Engineering a minibinder against a DUF3006 domain-containing protein

A surface that mixes nonpolar and charged groups poses a chemical problem: covering the nonpolar groups is favorable, but stripping water from their charged neighbors is costly. The site on this target, a DUF3006 domain-containing protein from Hyphomicrobiales, was such a mixture, with glycines and hydrophobic side chains on its strands and many acidic residues in its loops.

The target sequence was: MNEPIEIGFMAFLAEGREGIGAVRAVADGHIVIYVENGGEFSVPSSAIRSVHDDKVILDARHLDRRLLDAIGHAHDREDPKLVG

The starting design, a minibinder of 93 residues, was: MELRKEGIRVIIDEEKNVIEVFDDEGNLVYSDDPEKIGVPHLKIENMPGIKDPEFRRRLRILVRMIKENPELSPEEIIKILARLFRRFRRRNQ

Computed backbone of the complex, before any changes:
């Protein structure tokens, strides 16, 4: 069941984690995610785990390596809120 | 340019590349105007409204996306920002 995704939804790698970016565009079969300091990345609909409450939860195991690298660099340079 | 939706007002000055957001009581909630960032009583930490650090982080990300994507229409911009404010009001109340 596809929930409507709109530009501006925040993107996450898992529930309860910090947002990694925002939906920049929505197209048939994929969305485009803007990642701060990383640019824009295409994400296939098959890599979307869930959509709810203006959020898109992604499945990291199905994401392109370039996107994962961009997310990892941003994560490495921020406070470790997820540790602990 | 001035946009209004769901209890916020957004002022966009494309020439100065400045975006400011006001709540429905007229309080400045967000500004990236260099002239206001350096004013002590107008620091983001002292601005009224939603004080959640996660809200402020998401607002910064969305404002940056908006500034880097000139294809976004004014209607899309206000919709995006109003949605964030609505989301955090409900979650924190």
């Amino acid at each position: 069941m596809n929930e409507p995704i709109e530009i501006g939804f925040m993107a996450f790698l898992a529930e309860g984690r910090e947002g990694i970016g925002a939906v920049r565009a929505v197209a048939d079969g994929h969305i485009v995610i803007y990642v701060e300091n990383g640019g824009e990345f295409s994400v296939p609909s098959s890599a979307i785990r869930s959509v709810h409450d203006d959020k898109v939860i992604l499945d990291a195991r199905h994401l392109d390596r370039r996107l994962l690298d961009a997310i990892g660099h941003a994560h490495d340079r921020e406070d470790p809120k997820l540790v602990g | 340019m001035e946009l209004r939706k769901e209890g916020i007002r957004v002022i966009i000055d494309e020439e100065k590349n400045v975006i400011e957001v006001f709540d429905d009581e007229g309080n400045l909630v967000y500004s990236d105007d260099p002239e206001k960032i350096g004013v002590p009583h107008l620091k983001i930490e002292n601005m009224p409204g939603i004080k959640d650090p996660e809200f402020r982080r998401r607002l910064r990300i969305l404002v940056r996306m908006i500034k880097e994507n000139p294809e976004l229409s004014p209607e899309e911009i206000i919709k995006i920002l109003a949605r964030l404010f609505r989301r955090f009001r409900r979650r924190n109340q």

All structures and effects described here were computed, so each verdict came from a prediction of the interface and none from an assay. Each candidate carried one replacement in the binder and was compared with the baseline, the best design up to that point.

1. The predicted outcome of K79H, in helix 3 of the binder, was no real change in binding. The lysine had formed a salt bridge with target E6, and the histidine made a hydrogen bond to the same glutamate. Histidine is shorter and usually uncharged, which suggested that a full positive charge was not required here. The baseline kept K79.

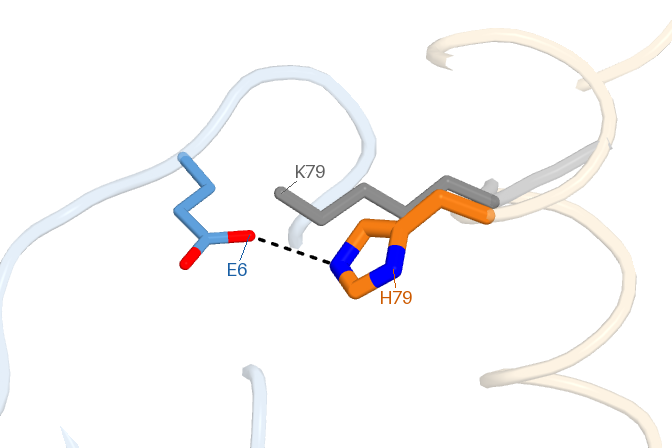
K79H is shown beside target E6, with the old side chain in gray, the new one in orange and the target in blue. Only one of the repeated predictions is pictured each time, with dashes for its possible hydrogen bonds; only those that persist from model to model count as bonds in the text.

2. R64H, in helix 2, was computed to be binding-neutral. The arginine had rested against target Y34 and E36 and formed a salt bridge with the latter, whereas the histidine kept only the contact with Y34. The ion pair apparently added little, as often happens where water competes for both charges. R64 stayed.

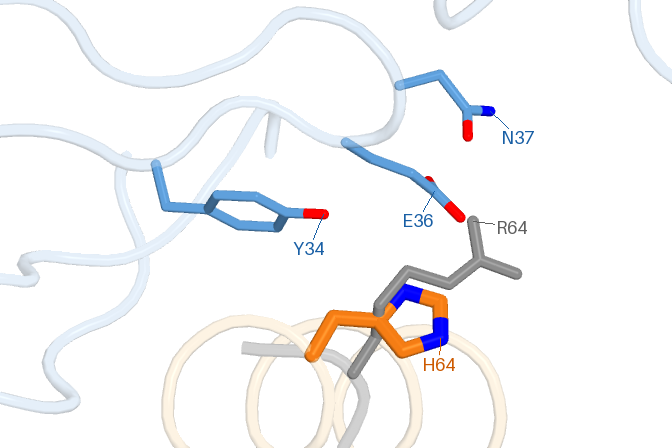
R64H is shown with target Y34, E36 and N37.

3. If tested, E68R in helix 2 would be expected to come out ahead of the baseline. The glutamate had simply lain against target Y34. The arginine preserved that contact, added a salt bridge to target E40 and made a hydrogen bond through its own backbone to target R24. Binder R57 also gained a salt bridge to target E36. Reversing the charge near an acidic target residue probably accounted for the benefit, and E68R was carried forward.

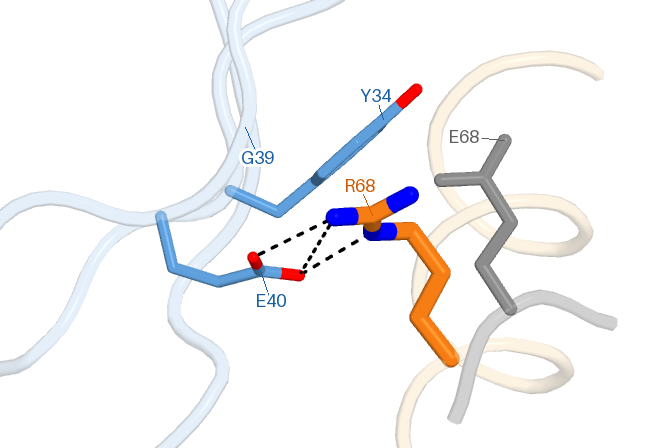
E68R is shown with target Y34, G39 and E40.

4. Between the baseline and the R57K candidate, neither was predicted to be the better binder. From helix 2, the arginine had formed salt bridges with target E18 and E36 and hydrogen bonds with target H75 and the G19 backbone. Lysine retained the links to E18 and G19, and binder E54 picked up contacts with those same residues. A simpler cation seemed sufficient, perhaps with help from this neighbor. R57 was retained.

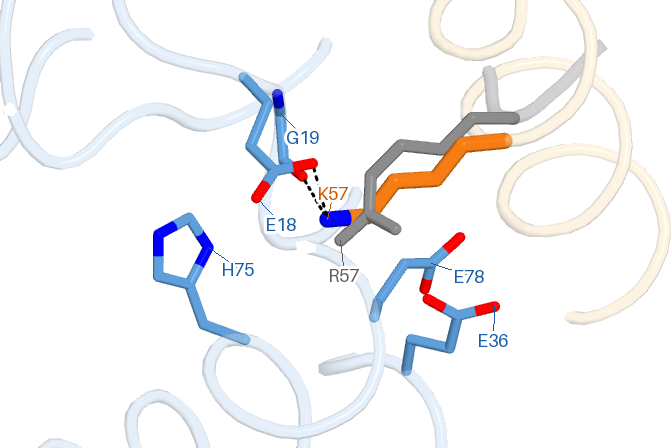
R57K is shown among target E18, G19, E36, H75 and E78.

5. With E45Q, in helix 1, modelled binding held steady. Neither the glutamate nor its neutral amide counterpart made a lasting contact with the target, so the charge presumably mattered little. Binder E54 again gained contacts with target E18 and the G19 backbone, without evident benefit. The baseline was unchanged.

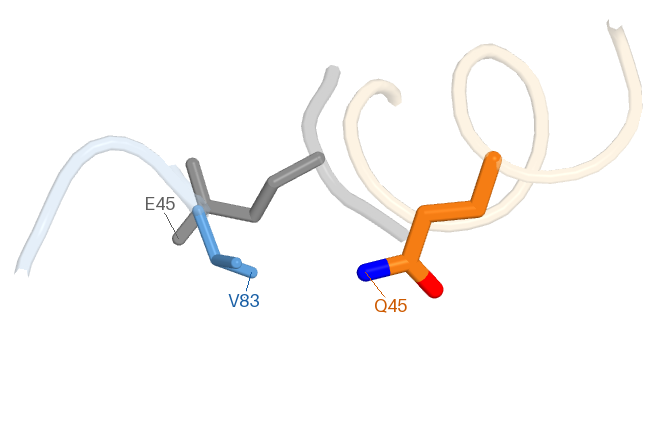
E45Q is shown near target V83, with the old binder superimposed on the new pose.

6. The expected effect of E45L was that binding became neither stronger nor weaker. Leucine also found no stable partner on the target. Elsewhere, binder E54 made the same new contacts, while binder R57 lost its salt bridge to target E18. Acidic, amide and nonpolar side chains had thus fared alike, as would suit a position outside the interface. E45 remained.

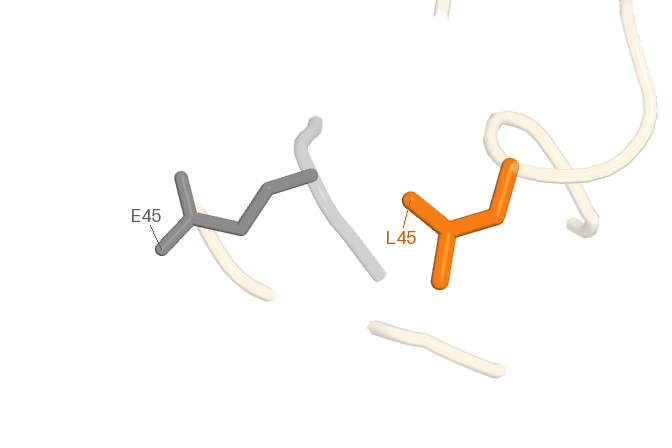
E45L is shown with the old binder laid over the new pose and no target residue near enough to draw.

7. The computed outcome of K51R, in a binder loop, was no appreciable change in binding. The replacement conserved the positive charge, and neither side chain engaged the target consistently, so arginine's extra hydrogen-bond donors probably went unused. The contacts of binder E54 with target E18 and G19 appeared once more. K51R was not adopted.

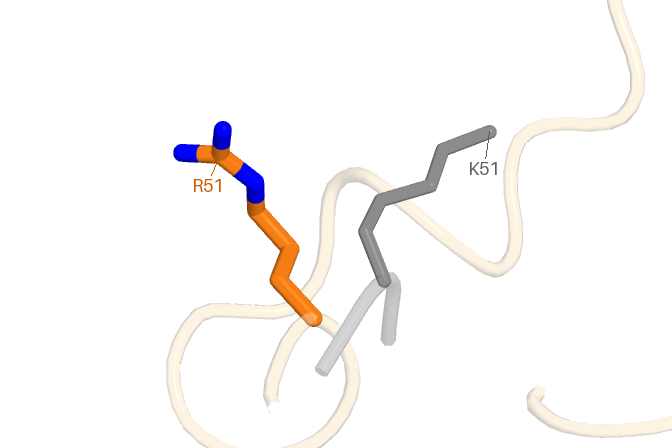
K51R is shown with no target residue within drawing distance.

8. L62N, in helix 2, was a predicted gain for binding. The leucine had sat against target G8 and M10. Asparagine gave up M10 but stayed against G8 and formed a hydrogen bond with its backbone. Because glycine has no side chain, it leaves a strand's backbone accessible, and a small amide plausibly suited that spot better than a hydrocarbon. L62N joined E68R in the baseline.

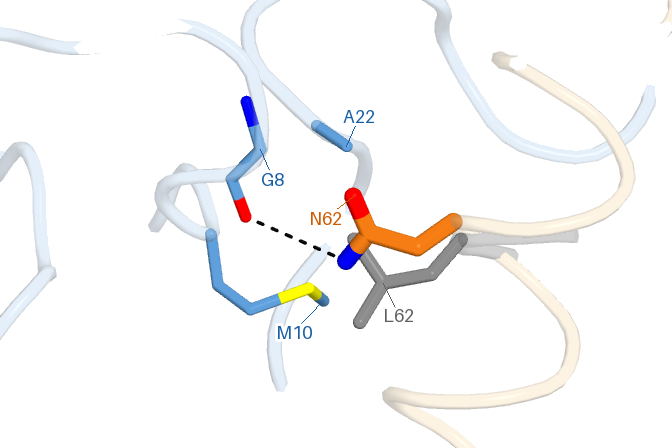
L62N is shown with target G8, M10 and A22.

9. Put to the test, I61K in helix 2 would be expected to fall far behind the baseline. The isoleucine had nestled among target M10, G21, Y34 and E36. Lysine touched M10 and G19 and formed a salt bridge with E36, but the binder shifted on the target. Binder R58 reached the backbone of target D53 and pressed against the like-charged target K55, while binder R57, R64 and M65 lost contacts with target G19, Y34 and I7, respectively. A new ion pair apparently could not make up for a branched nonpolar side chain at the center of the site. I61 was kept.

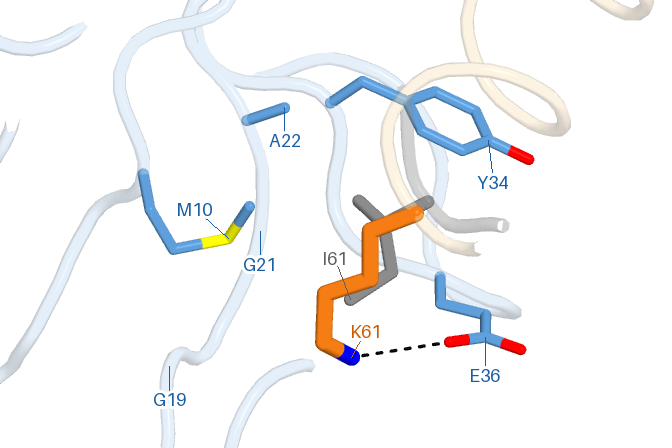
I61K is shown among target M10, G19, G21, A22, Y34 and E36.

10. The predicted effect of R83F, in helix 3, was much weaker binding. Arginine had combined a salt bridge to target E6, a hydrogen bond to the target I7 backbone and packing against target F9 and D54. Phenylalanine reproduced only the packing. Binder R68 also lost its links to target R24 and E40, which bonded to binder N69 instead, and binder M65 traded target I7 for V23. Bulk alone seemed inadequate, probably because arginine's polar tip helped to hold the helices in position. The replacement was discarded.

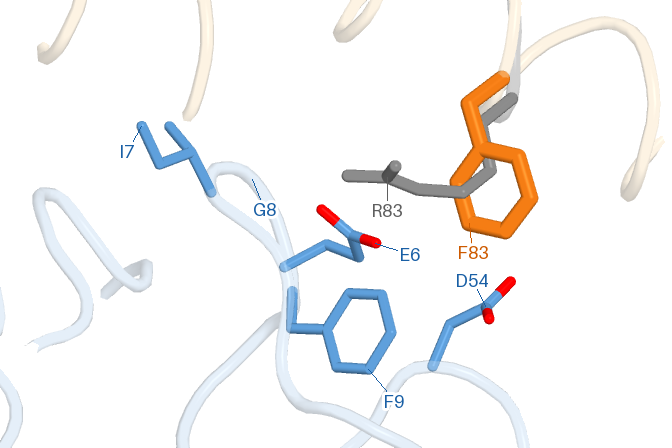
R83F is shown with target E6, I7, G8, F9 and D54.

11. With R87K, farther along helix 3, computed binding stayed level. Both side chains formed salt bridges with target D53 and D54, although the close packing moved from D53 to D54. Binder R58 also drew near target K55, with no clear penalty. Either cation appeared to satisfy this acidic loop, and the baseline kept R87.

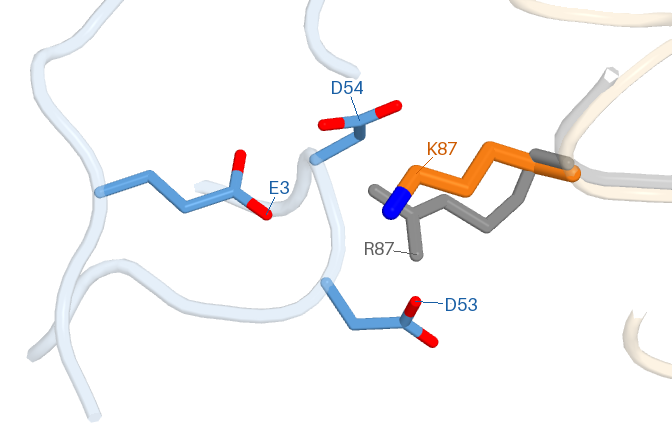
R87K is shown with target E3, D53 and D54.

12. The modelled outcome of P40V, in helix 1, was a gain in binding. Proline had made no persistent contact, and valine only grazed target G84. The larger changes lay nearby: binder S31 formed a backbone-to-backbone hydrogen bond with target G84, and binder I37 settled against target L82 and V83, although binder R57 lost its bond to target G19. Proline restricts the backbone and lacks an amide hydrogen, so its removal may have let this region adjust to the target. P40V was carried forward.

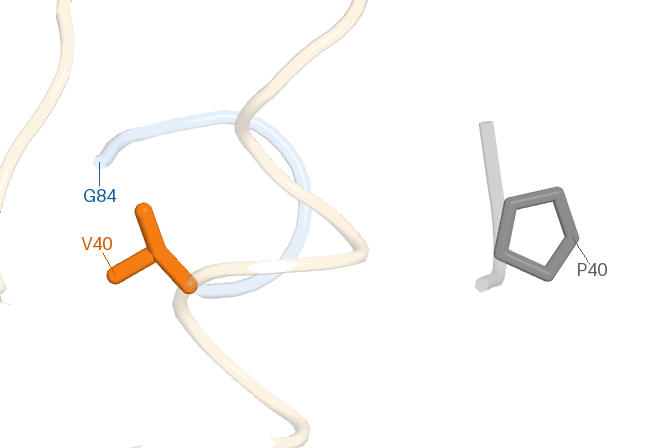
P40V is shown beside target G84, with the old binder superimposed on the new pose.

13. K79R was predicted to be neutral for binding. Although the charge was conserved, arginine did not maintain the lysine's salt bridge to target E6 or find another regular partner. Binder E54 lost its bond to target G19, and binder I80 its contact with target G8. Together with K79H, this implied that the salt bridge from position 79 was dispensable. The baseline stood.

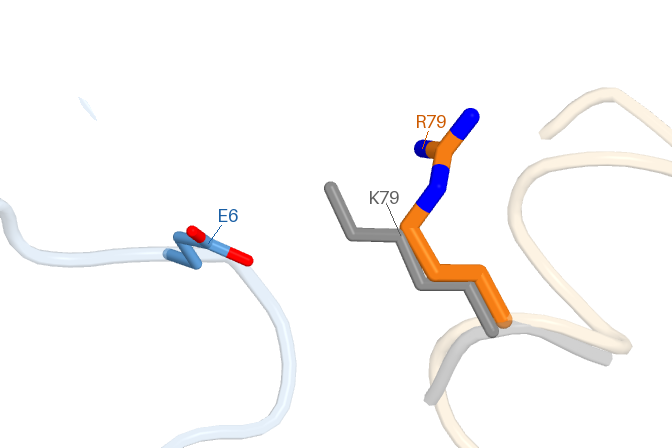
K79R is shown with target E6.

14. In a test, F55L in helix 2 would be expected to trail the baseline. Neither side chain had a sustained contact with the target, so direct contacts did not explain the result. However, binder Y30 and S31 lost their hold on target G84, and binder I37 parted from target L82, even as binder R57 regained its bond to target G19. The aromatic ring may have supported that part of the interface from within the binder. F55 was kept.

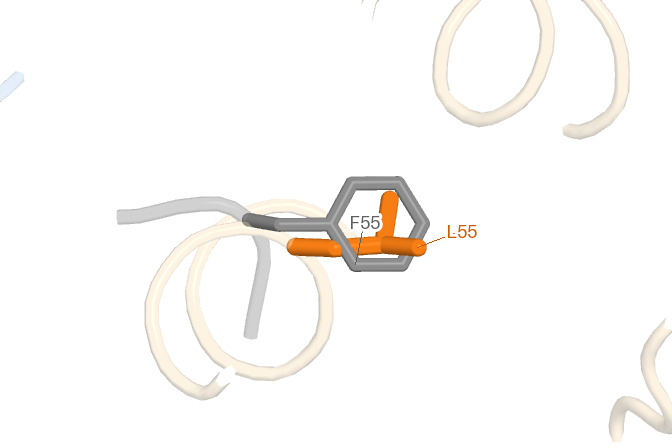
F55L is shown with no target residue close enough to appear.

15. Of the baseline and the I80N candidate, the better predicted binder was the baseline, by a wide margin. From helix 3, isoleucine had covered target I7 and G8, whereas asparagine reached only G8. Binder M65 also lost target I7, binder N62 its packing against G8, and binder E54 its bond to target G19. New polar links from binder N69 and E71 to target R24 did not compensate. An amide had helped at position 62, but here it probably deprived target I7 of a hydrophobic partner. I80 stayed.

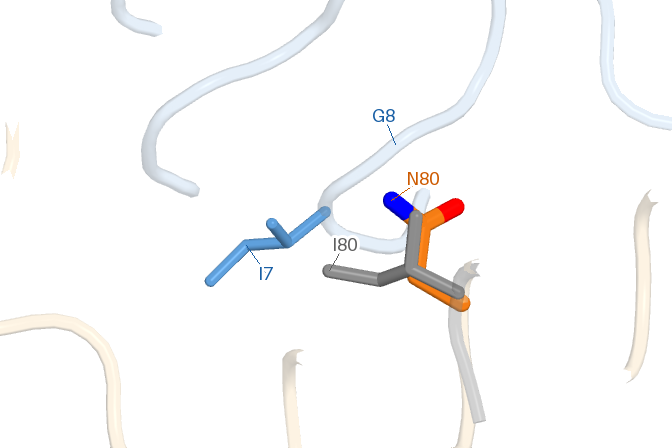
I80N is shown with target I7 and G8.

16. The expected effect of R58G, in helix 2, was neither to strengthen nor to weaken binding. Arginine had leaned on target M10, which glycine merely brushed. That a whole side chain could be removed suggested that it contributed little, perhaps because binder I61 also covered M10. The replacement was not adopted.

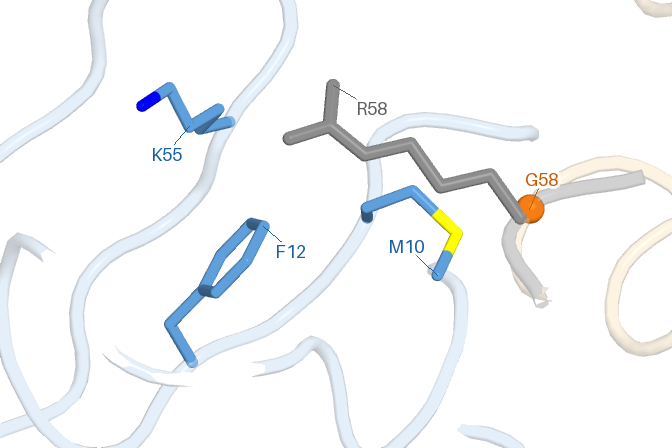
R58G is shown with target M10, F12 and K55.

The best design overall combined P40V, L62N and E68R. It was predicted to bind far better than the starting design, and its interface was modelled with confidence.

Its sequence was: MELRKEGIRVIIDEEKNVIEVFDDEGNLVYSDDPEKIGVVHLKIENMPGIKDPEFRRRLRINVRMIKRNPELSPEEIIKILARLFRRFRRRNQ

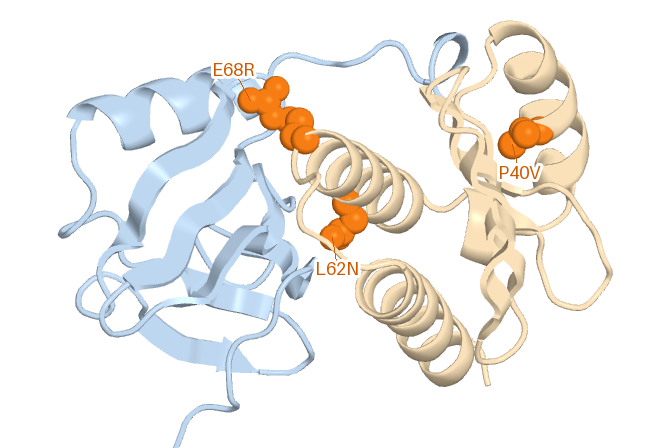
The whole final complex is shown with the target in pale blue, the binder in pale orange and the side chains that differ from the start as orange spheres.

Taken together, the predictions favored a binder with a nonpolar center and well-placed polar groups around it. Binder I61 lay over the patch around target M10 and Y34, and binder I80 over target I7 and G8, and both positions appeared to need a hydrophobic side chain. At binder position 62, a small amide that bonded to the target backbone was preferred to leucine. Arginine suited binder positions 68 and 83, where it both packed against the target and paired with an acid, while either arginine or lysine served at 57 and 87. Valine at binder position 40 and phenylalanine at 55 were favored, probably because they indirectly supported contact with target L82 to G84.

The changes to avoid, by these predictions, were a lysine at binder position 61, an amide at 80, an aromatic ring in place of the arginine at 83 and, less severely, a leucine at 55. Binder positions 45, 51, 58, 64 and 79 tolerated the replacements tried but gained nothing from them.